# Reading a nanobody's interface, one mutation at a time

The target is the MalT-like TPR region domain-containing protein from Ktedonospora formicarum, possibly a single domain of it: MARRIGHSQRISALLANLGASEMELGRYVQAETYFQEGLTVARCIGHREWQSILLLNLGETSIAQNHISQAETYLHNALSLSREIGRPQIIAKVLYDYGNVQLKKGEIHEAHITFDEMLMNIPGGDKELRLLVYYGQARVAALRGDVHKAVALGEQCAKGLENMGHGSAQEVRIWLERLLLNAQ
The starting binder is a nanobody, numbered, like the target, sequentially along the chain shown: QVQLVESGGGSAQPGGSLRLSCAVSGSISNIAAMGWFRQAPGKQRELVARIYPRYFITNYADSVKGRFTISRDNGWNTVYLQSNSLKPEDSAVYYCNVNVRKRGSAEEYDYWGQGTQVTVSS

Predicted complex (target, then binder):
């Protein structure tokens, strides 16, 4: 039993790594397949931490494919499991992606609540997650017509992400540029 | 300019431990993966451990699973390799690596450190 669980845990980890590699190459359908297979194995052996990570990544893969209802389902399940486990960093990242889904659905009030909860779960010293929540809050502020708050939070986020080499920095800069042009 | 500076190498007895650190400095964008490779004399450079920070996923070579642990700090500035239960076969130059790729791009680039020697006596 323990030896078979150890082999299955290694298989789940291998599948997760293949999924991450495909995500970086933009091969989202293949990534989804690997993450789904990994999730099946993680469920069979009851490995809750891997289940939460794979559900989060399936949510992100679904977002990348613009499969919004699927993303919401995966992220809801990831959130429930990560709360049970008590992993604040994972909880915060799930909430970020969930808030983004809510914004895409036009659920501005819900997204506001979601990003507020995200902020409460960010581990001390986690610069990345703090900058991402500012971007979430900036987008809520913009959609509510508070352009000054949106620009302030957005600039803080963009500058911080640039300083750490984060891949989302360009997205935030493009969003800010469009926001400022529309405010003219 | 991007610089990767390894530290923590040196000599160990079999069964001993070393903690390798890699400080990442300079202007770097789109970090996709961070990790450790090693190269023993007469052998090709091989992956030891890698982390995909965007996905909370780690990867280990089979030869080090259960003995080595990769981790990083919150700011993406430092990656660590805790190397336990060292064997003479672990003797190599260990290199820090940062892979950059905008997600979905065909273009990627690898940054490498200068390497730090790990020697485990036989």
């Amino acid at each position: 039993m323990a030896r078979r669980i150890g082999h299955s845990q290694r298989i789940s980890a291998l599948l997760a790594n293949l999924g991450a590699s495909e995500m970086e190459l933009g091969r989202y359908v293949q990534a989804e397949t690997y993450f789904q297979e990994g999730l099946t194995v993680a469920r069979c052996i009851g490995h809750r931490e891997w289940q939460s990570i794979l559900l989060l990544n399936l949510g992100e893969t679904s977002i990348a494919q613009n499969h919004i209802s699927q993303a919401e389902t995966y992220l809801h399940n990831a959130l429930s499991l990560s709360r049970e486990i008590g992993r604040p960093q994972i909880i915060a990242k799930v909430l970020y992606d969930y808030g983004n889904v809510q914004l895409k659905k036009g659920e501005i009030h819900e997204a506001h609540i979601t990003f507020d909860e995200m902020l409460m779960n960010i581990p001390g010293g986690d610069k990345e997650l703090r900058l991402l929540v500012y971007y979430g809050q900036a987008r809520v502020a913009a959609l509510r017509g508070d352009v000054h708050k949106a620009v302030a939070l957005g600039e803080q986020c963009a500058k911080g992400l640039e300083n750490m080499g984060h891949g989302s920095a360009q997205e935030v800069r493009i969003w800010l540029e469009r926001l400022l042009l529309n405010a003219q | 300019q991007v610089q990767l500076v390894e530290s923590g190498g040196g000599s160990a007895q079999p069964g001993g431990s070393l903690r390798l650190s890699c400080a990442v400095s300079g202007s770097i964008s789109n970090i996709a993966a961070m990790g450790w490779f090693r190269q023993a004399p007469g052998k090709q450079r091989e992956l030891v451990a890698r982390i995909y920070p965007r996905y909370f996923i780690t990867n280990y070579a089979d030869s080090v699973k259960g003995r080595f642990t990769i981790s990083r700090d919150n700011g993406w500035n430092t990656v660590y390799l805790q190397s336990n239960s060292l064997k003479p076969e672990d003797s190599a130059v260990y290199y820090c690596n940062v892979n950059v790729r905008k997600r979905g791009s065909a273009e990627e680039y690898d940054y490498w450190g200068q390497g730090t020697q790990v020697t485990v006596s036989s």

The structures here are modelled, and every effect on binding comes from a computed interface score, not an experiment.

## CDR3 and the tip of CDR1

What happens when the binder's Arg103, in CDR3, becomes histidine, Arg103His? Predicted binding is unchanged, and the parent sequence stays as it is. Arg103 lies against the target's Met23 and Glu24 and forms a salt bridge with Glu60. His103 gives all of that up, but it contacts Tyr28 and hydrogen-bonds to it. The new polar and aromatic contact probably makes up for the lost charge pair.

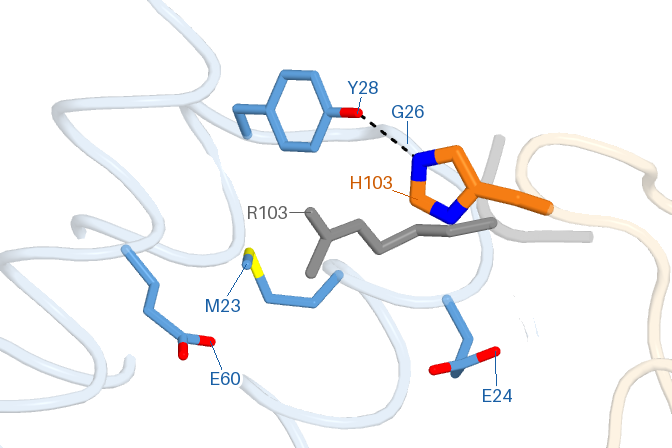
Close-up of Arg103His, with the old side chain in gray, the new one in orange and the target's Met23, Glu24, Gly26, Tyr28 and Glu60 in blue. Each close-up shows one of several predicted models, with close polar atoms joined by dashes; the text follows the consensus of the predictions, so the two can differ.

And if Ser29, in CDR1, is trimmed to glycine, Ser29Gly? This trial also leaves the prediction level with the parent sequence, which is kept. Ser29 only grazes the target's Gly165, in a loop. Gly29 makes similarly slight contact with Gly165, His166 and Gly167. A side chain that does so little at the interface presumably costs little to remove.

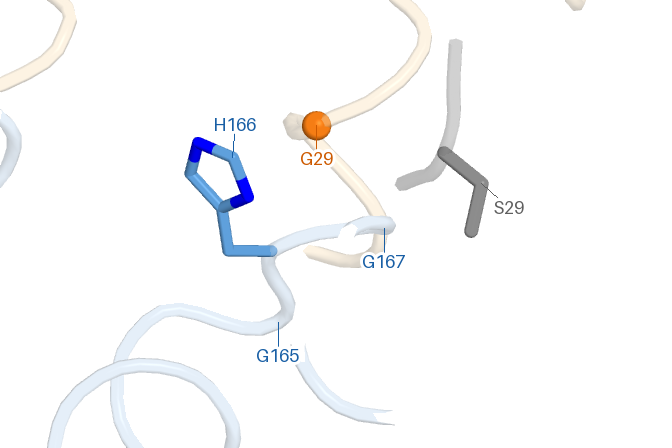
Close-up of Ser29Gly, with the old binder laid onto the new pose and the target's Gly165, His166 and Gly167 drawn.

Back in CDR3, what does Arg101 contribute, if we test it with leucine, Arg101Leu? The mutation underperforms in silico, so it is not carried forward. Arg101 rests on the target's Glu24 and Leu25, while Leu101 keeps only Glu24. Nearby, Arg54, Trp76 and Arg103 each lose a contact as well. A likely reason is that leucine puts a greasy, uncharged side chain beside an acidic one.

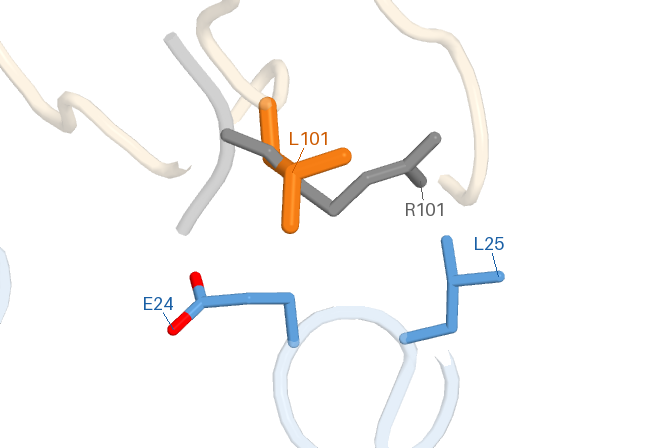
Close-up of Arg101Leu, with the target's Glu24 and Leu25 drawn.

## Tyr55 and Arg101

Now to CDR2, where Tyr55 touches Ala20, Met23, Glu24 and Asn57 on the target's helices. What if that large ring shrinks to a serine, Tyr55Ser? Predicted binding is unchanged, and the parent sequence stands. The side chain's contacts vanish, including its hydrogen bond to Glu24, yet the backbone hydrogen bond to Asn57 survives. Elsewhere, Ile57 reaches Ala20 and Arg103 forms a salt bridge with Glu24. Those gains may offset the loss, though the contacts cannot prove it.

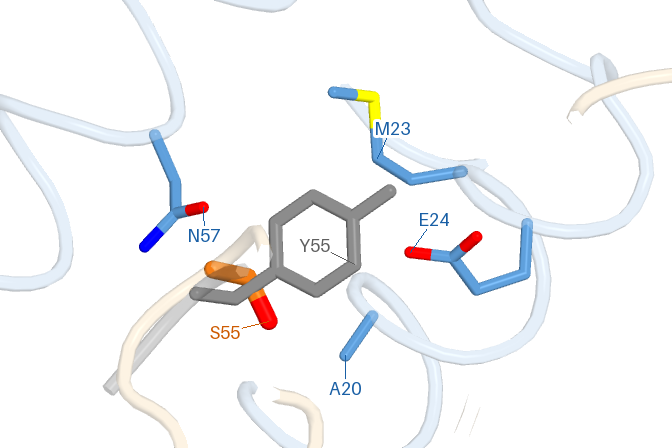
Close-up of Tyr55Ser, with the target's Ala20, Met23, Glu24 and Asn57 drawn.

Same position, different replacement: what about proline, Tyr55Pro? The modelled interface deteriorates sharply, and the mutation is dropped. Here the model does not settle on a trustworthy arrangement, so there are no new contacts to read. Serine shows that losing the ring need not be costly, so the trouble may lie in proline itself, whose cyclic side chain restricts the backbone.

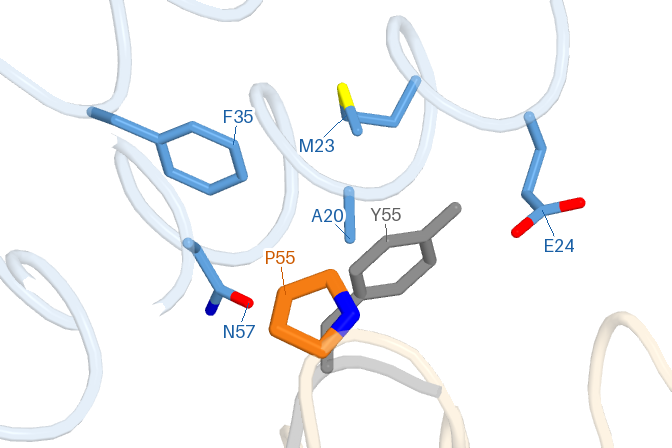
Close-up of Tyr55Pro, laid onto the earlier design's pose, with the target's Ala20, Met23, Glu24, Phe35 and Asn57 drawn.

If leucine is one test of position 101, what does a bulky aromatic do there, Arg101Phe? It falls far behind in the prediction, and Arg101 remains. Phe101 actually keeps both of the arginine's neighbours, Glu24 and Leu25. What disappears is around it: Arg54 loses its contact with Glu24, and Arg103 lets go of Met23 and Glu24. As with leucine, an uncharged, greasy group beside Glu24 is a plausible culprit.

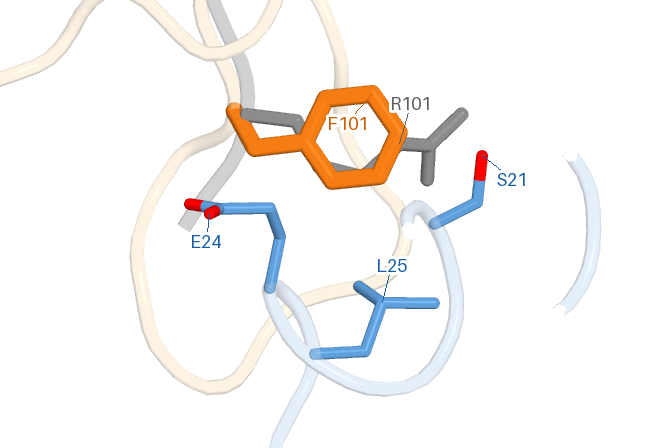
Close-up of Arg101Phe, with the old binder laid onto the new pose and the target's Ser21, Glu24 and Leu25 drawn.

What, then, is the hydroxyl of Tyr55 worth, if phenylalanine removes it and keeps the ring, Tyr55Phe? In the prediction it is worth nothing detectable: the score holds steady, and the parent sequence is retained. Phe55 still covers Ala20, Met23, Glu24 and Asn57 and keeps the backbone hydrogen bond to Asn57, losing only the hydrogen bond to Glu24. Meanwhile Arg54 gains a salt bridge with Glu60, and Arg103 moves from Met23 and Glu24 to Gly167 and Ser168. The preserved ring contacts fit the steady result.

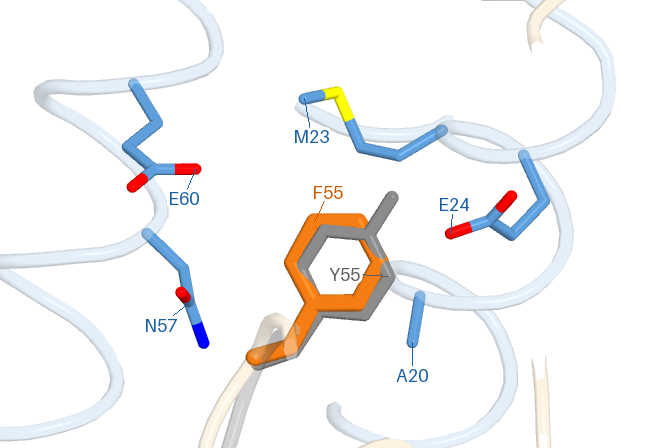
Close-up of Tyr55Phe, with the target's Ala20, Met23, Glu24, Asn57 and Glu60 drawn.

## Around Glu24, from CDR1 to CDR3

Ala32, in CDR1, sits against the acidic Glu24. Does a positive charge help there, Ala32Lys? Predicted binding is weaker, and alanine stays. Lys32 makes only marginal contact with Ser21 and Glu24, and no salt bridge appears. Tyr52 also loses Ala20, Arg54 loses Glu24 and Ile57 loses Asn17. Opposite charges alone do not guarantee a pairing; the lysine's length may simply be hard to fit here.

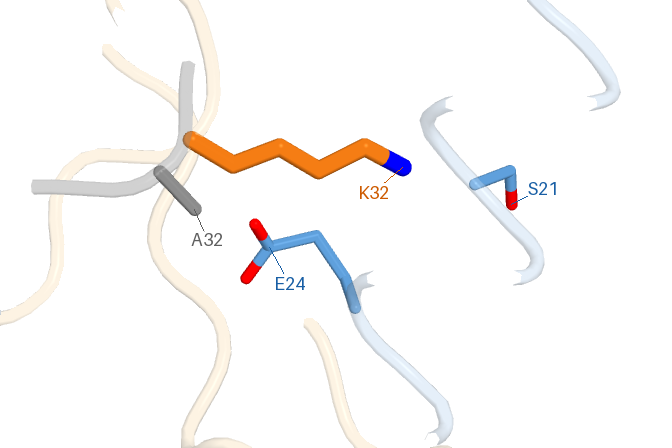
Close-up of Ala32Lys, with the target's Ser21 and Glu24 drawn.

What follows if Thr58, in CDR2, loses its side chain altogether, Thr58Gly? The prediction does not move, and threonine is kept. Thr58 merely brushes the target's Asn17, whereas Gly58 forms a hydrogen bond to Asn17 through its backbone. That bond needs no side chain, which may be why removing one does no harm.

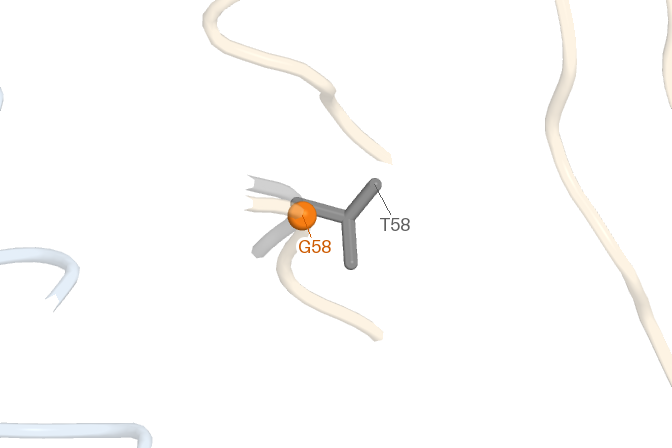
Close-up of Thr58Gly, with no target residue close enough to be drawn.

Can a shorter side chain that is polar but uncharged stand in for Arg101, as in Arg101Asn? It scores on a par with the parent sequence, which therefore continues unaltered. Asn101 hydrogen-bonds to both the side chain and the backbone of Glu24 and stays in contact with it, though Leu25 is lost. Arg54 and Arg103 lose the same contacts as they do with phenylalanine, yet the outcome is very different. Polarity beside Glu24 is the likeliest distinction.

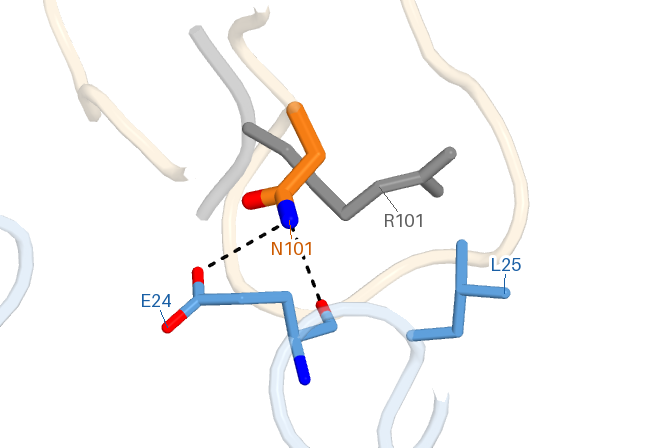
Close-up of Arg101Asn, with the target's Glu24 and Leu25 drawn.

What if a negative charge enters CDR3 at Ser105, Ser105Asp? Predicted binding is again unchanged, and serine remains. Ser105 is at most a glancing neighbour of Glu24, and Asp105 has no lasting contact with the target. Ile31 settles against Gly165, while Arg54 trades Glu24 for His166. An acidic residue near Glu24 might be expected to repel it, but this one is probably too remote to matter much.

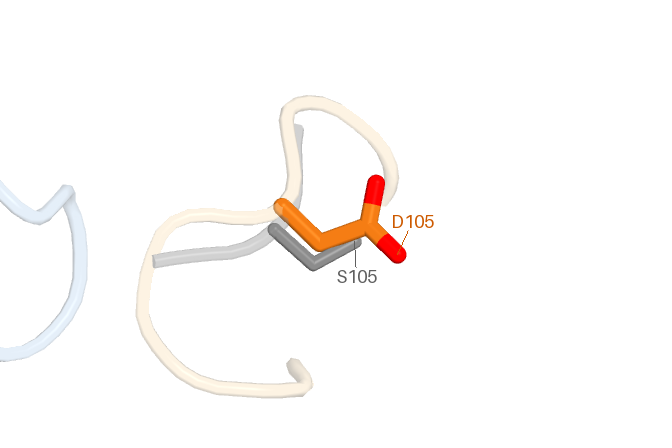
Close-up of Ser105Asp, with no target residue close enough to be drawn.

## CDR1 between Glu24 and Gly165

Return to position 32 with something much smaller than lysine: what does a single added hydroxyl do, Ala32Ser? Predicted binding is improved, and Ser32 joins the parent sequence. Where Ala32 only touches Glu24, Ser32 touches it and hydrogen-bonds to it. Arg54 loses its contact with Glu24, as it also does in several trials that leave the score level. A small polar group beside an acidic one is a sensible explanation for the gain.

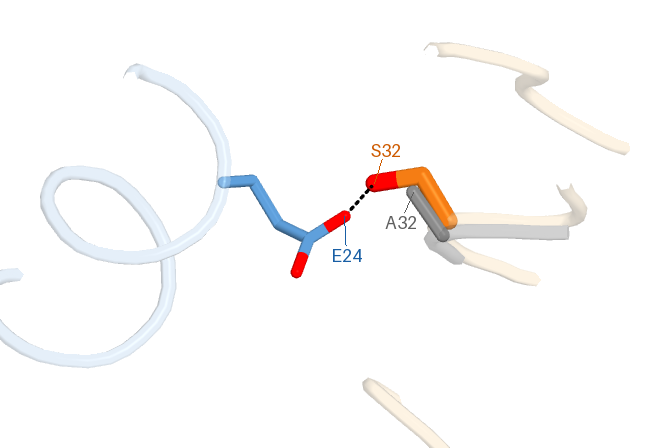
Close-up of Ala32Ser, with the target's Glu24 drawn.

Next door, Ile31 bonds backbone to backbone with Gly165. What becomes of that if the side chain turns long and charged, Ile31Arg? The modelled interface deteriorates badly, and isoleucine stays. Arg31 finds no stable partner on the target. The backbone bonds of both Asn30 and Ile31 to Gly165 are gone, and Ser32 loses its contact with Glu24 and its hydrogen bond. Phe56 gains Ile53, which does not compensate. Replacing a greasy side chain with a charged one seems to unsettle this stretch of CDR1.

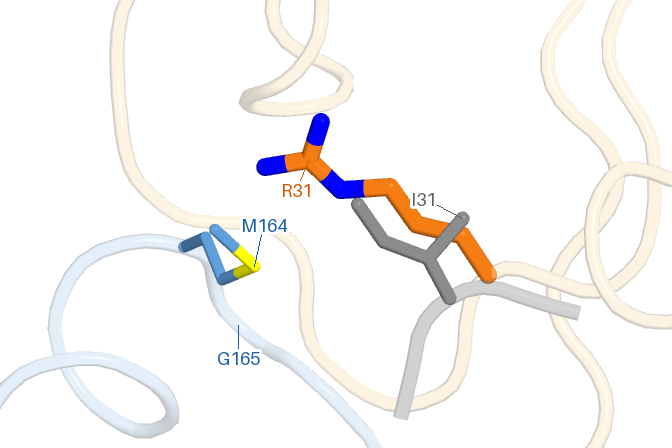
Close-up of Ile31Arg, with the target's Met164 and Gly165 drawn.

## CDR2 across the helices

Tyr52 lies on Ala20 and Glu24. What does a larger aromatic do in its place, Tyr52Trp? It comes out ahead in the prediction, so Trp52 is carried forward beside Ser32. The tryptophan keeps both neighbours, adds Ser21 and forms a hydrogen bond to Asn17. Its broader ring system, which also carries a polar group, plausibly accounts for the improvement.

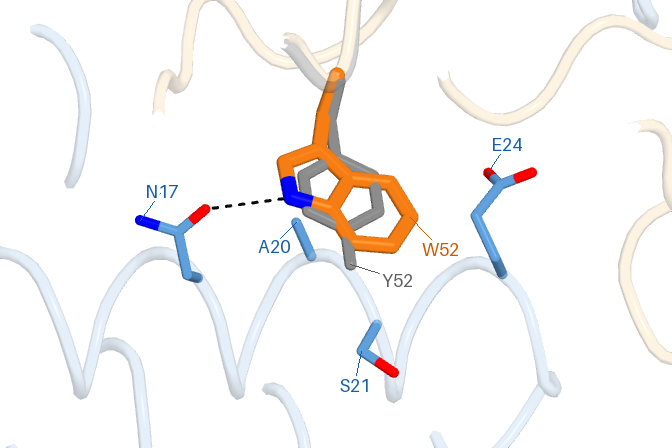
Close-up of Tyr52Trp, with the target's Asn17, Ala20, Ser21 and Glu24 drawn.

With that parent sequence in place, can Tyr55 be swapped for a greasy side chain without a ring, Tyr55Leu? Predicted binding is far weaker, and tyrosine holds its place. Leu55 keeps Ala20, Asn57 and the backbone hydrogen bond, but loses Met23 and both contacts with Glu24. In CDR1, Asn30 and Ile31 also lose their backbone bonds to Gly165, despite new contacts from Arg54 and Trp76 to Glu128. Why leucine fares so much worse than serine is not clear from these contacts, and the two are tested in different parent sequences.

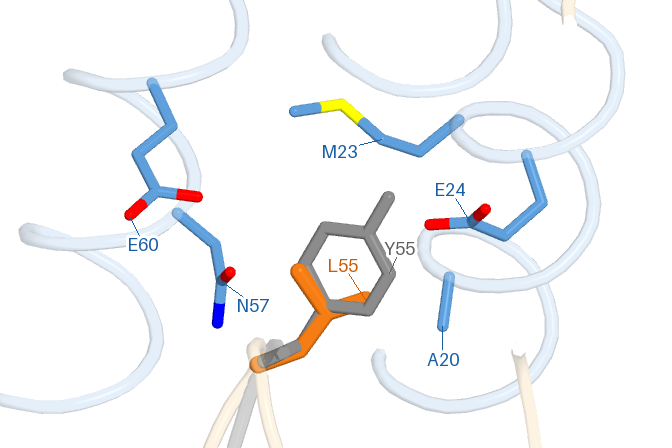
Close-up of Tyr55Leu, with the target's Ala20, Met23, Glu24, Asn57 and Glu60 drawn.

And Pro53, at the edge of CDR2: what if it becomes serine, Pro53Ser? The mutation outperforms its parent in silico, and Ser53 is kept. The contacts do not show why. Both residues only skim Glu128, while Ser32, Phe56 and Asn74 each lose a contact elsewhere. The gain is best taken as a prediction without a visible cause.

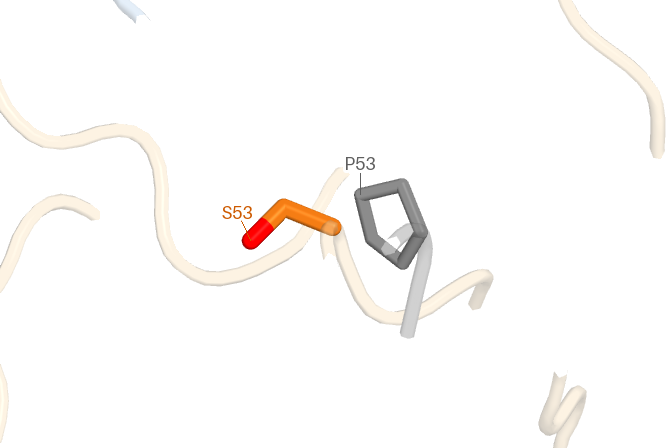
Close-up of Pro53Ser, with no target residue close enough to be drawn.

## Ile31 facing Gly165

Arginine is long and charged; what if Ile31 becomes something small and neutral instead, Ile31Ser? Once more the predicted loss is large, and isoleucine remains. Ser31 leaves Gly165 and only skims Glu24. The backbone bonds to Gly165 vanish again, as do the hydrogen bonds from Ser32 to Glu24 and Lys102 to Gln170. Since a small polar residue and a long charged one both fail in the prediction, the shared loss of isoleucine's greasy bulk is the simplest inference.

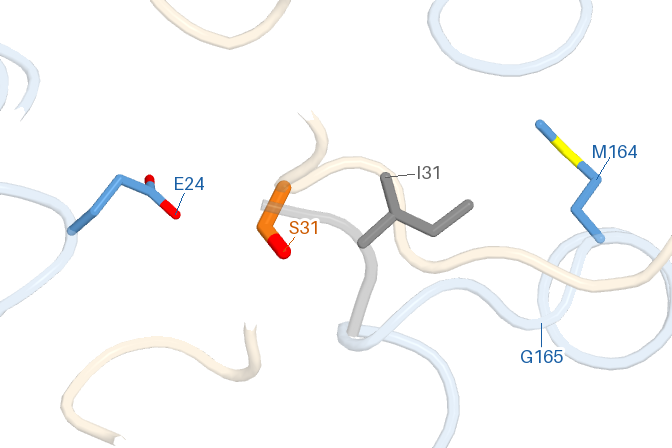
Close-up of Ile31Ser, with the target's Glu24, Met164 and Gly165 drawn.

The best design overall carries Ala32Ser, Tyr52Trp and Pro53Ser, and its predicted binding is far stronger than the starting binder's: QVQLVESGGGSAQPGGSLRLSCAVSGSISNISAMGWFRQAPGKQRELVARIWSRYFITNYADSVKGRFTISRDNGWNTVYLQSNSLKPEDSAVYYCNVNVRKRGSAEEYDYWGQGTQVTVSS

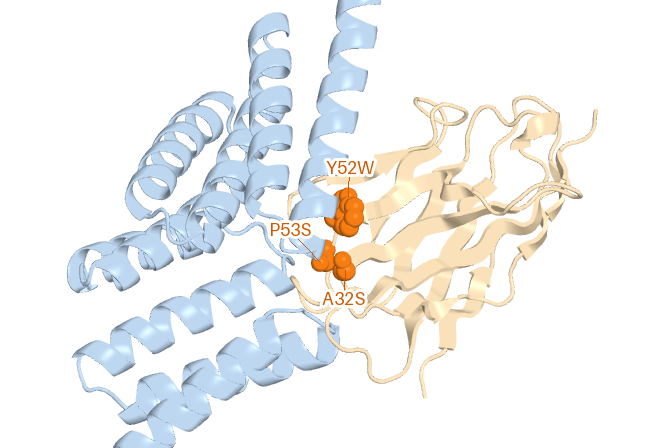
The whole final complex, with the target in pale blue, the binder in pale orange and the side chains that differ from the start as orange spheres.

## What this target wants from a binder

The predictions favor a binder built around Glu24 on the target's helix, with CDR1 anchored at Gly165. At position 32 they favor a small polar side chain over a long charged one. At 31 they favor keeping isoleucine; other greasy residues are untested there. At 52, a broad aromatic that can also hydrogen-bond does best.

Position 101 should stay polar, since arginine and asparagine score alike while leucine and phenylalanine lose ground. Position 55 is harder to summarize: tyrosine, phenylalanine and serine score alike, but proline and leucine are best avoided. Position 103 accepts arginine or histidine, and 29, 58 and 105 tolerate the single changes tried. Serine is favored at 53, for reasons the model does not reveal.

Phe56, Ile57 and Asn59 also line the modelled interface, against the helices, but no trial changes them, so their importance remains open.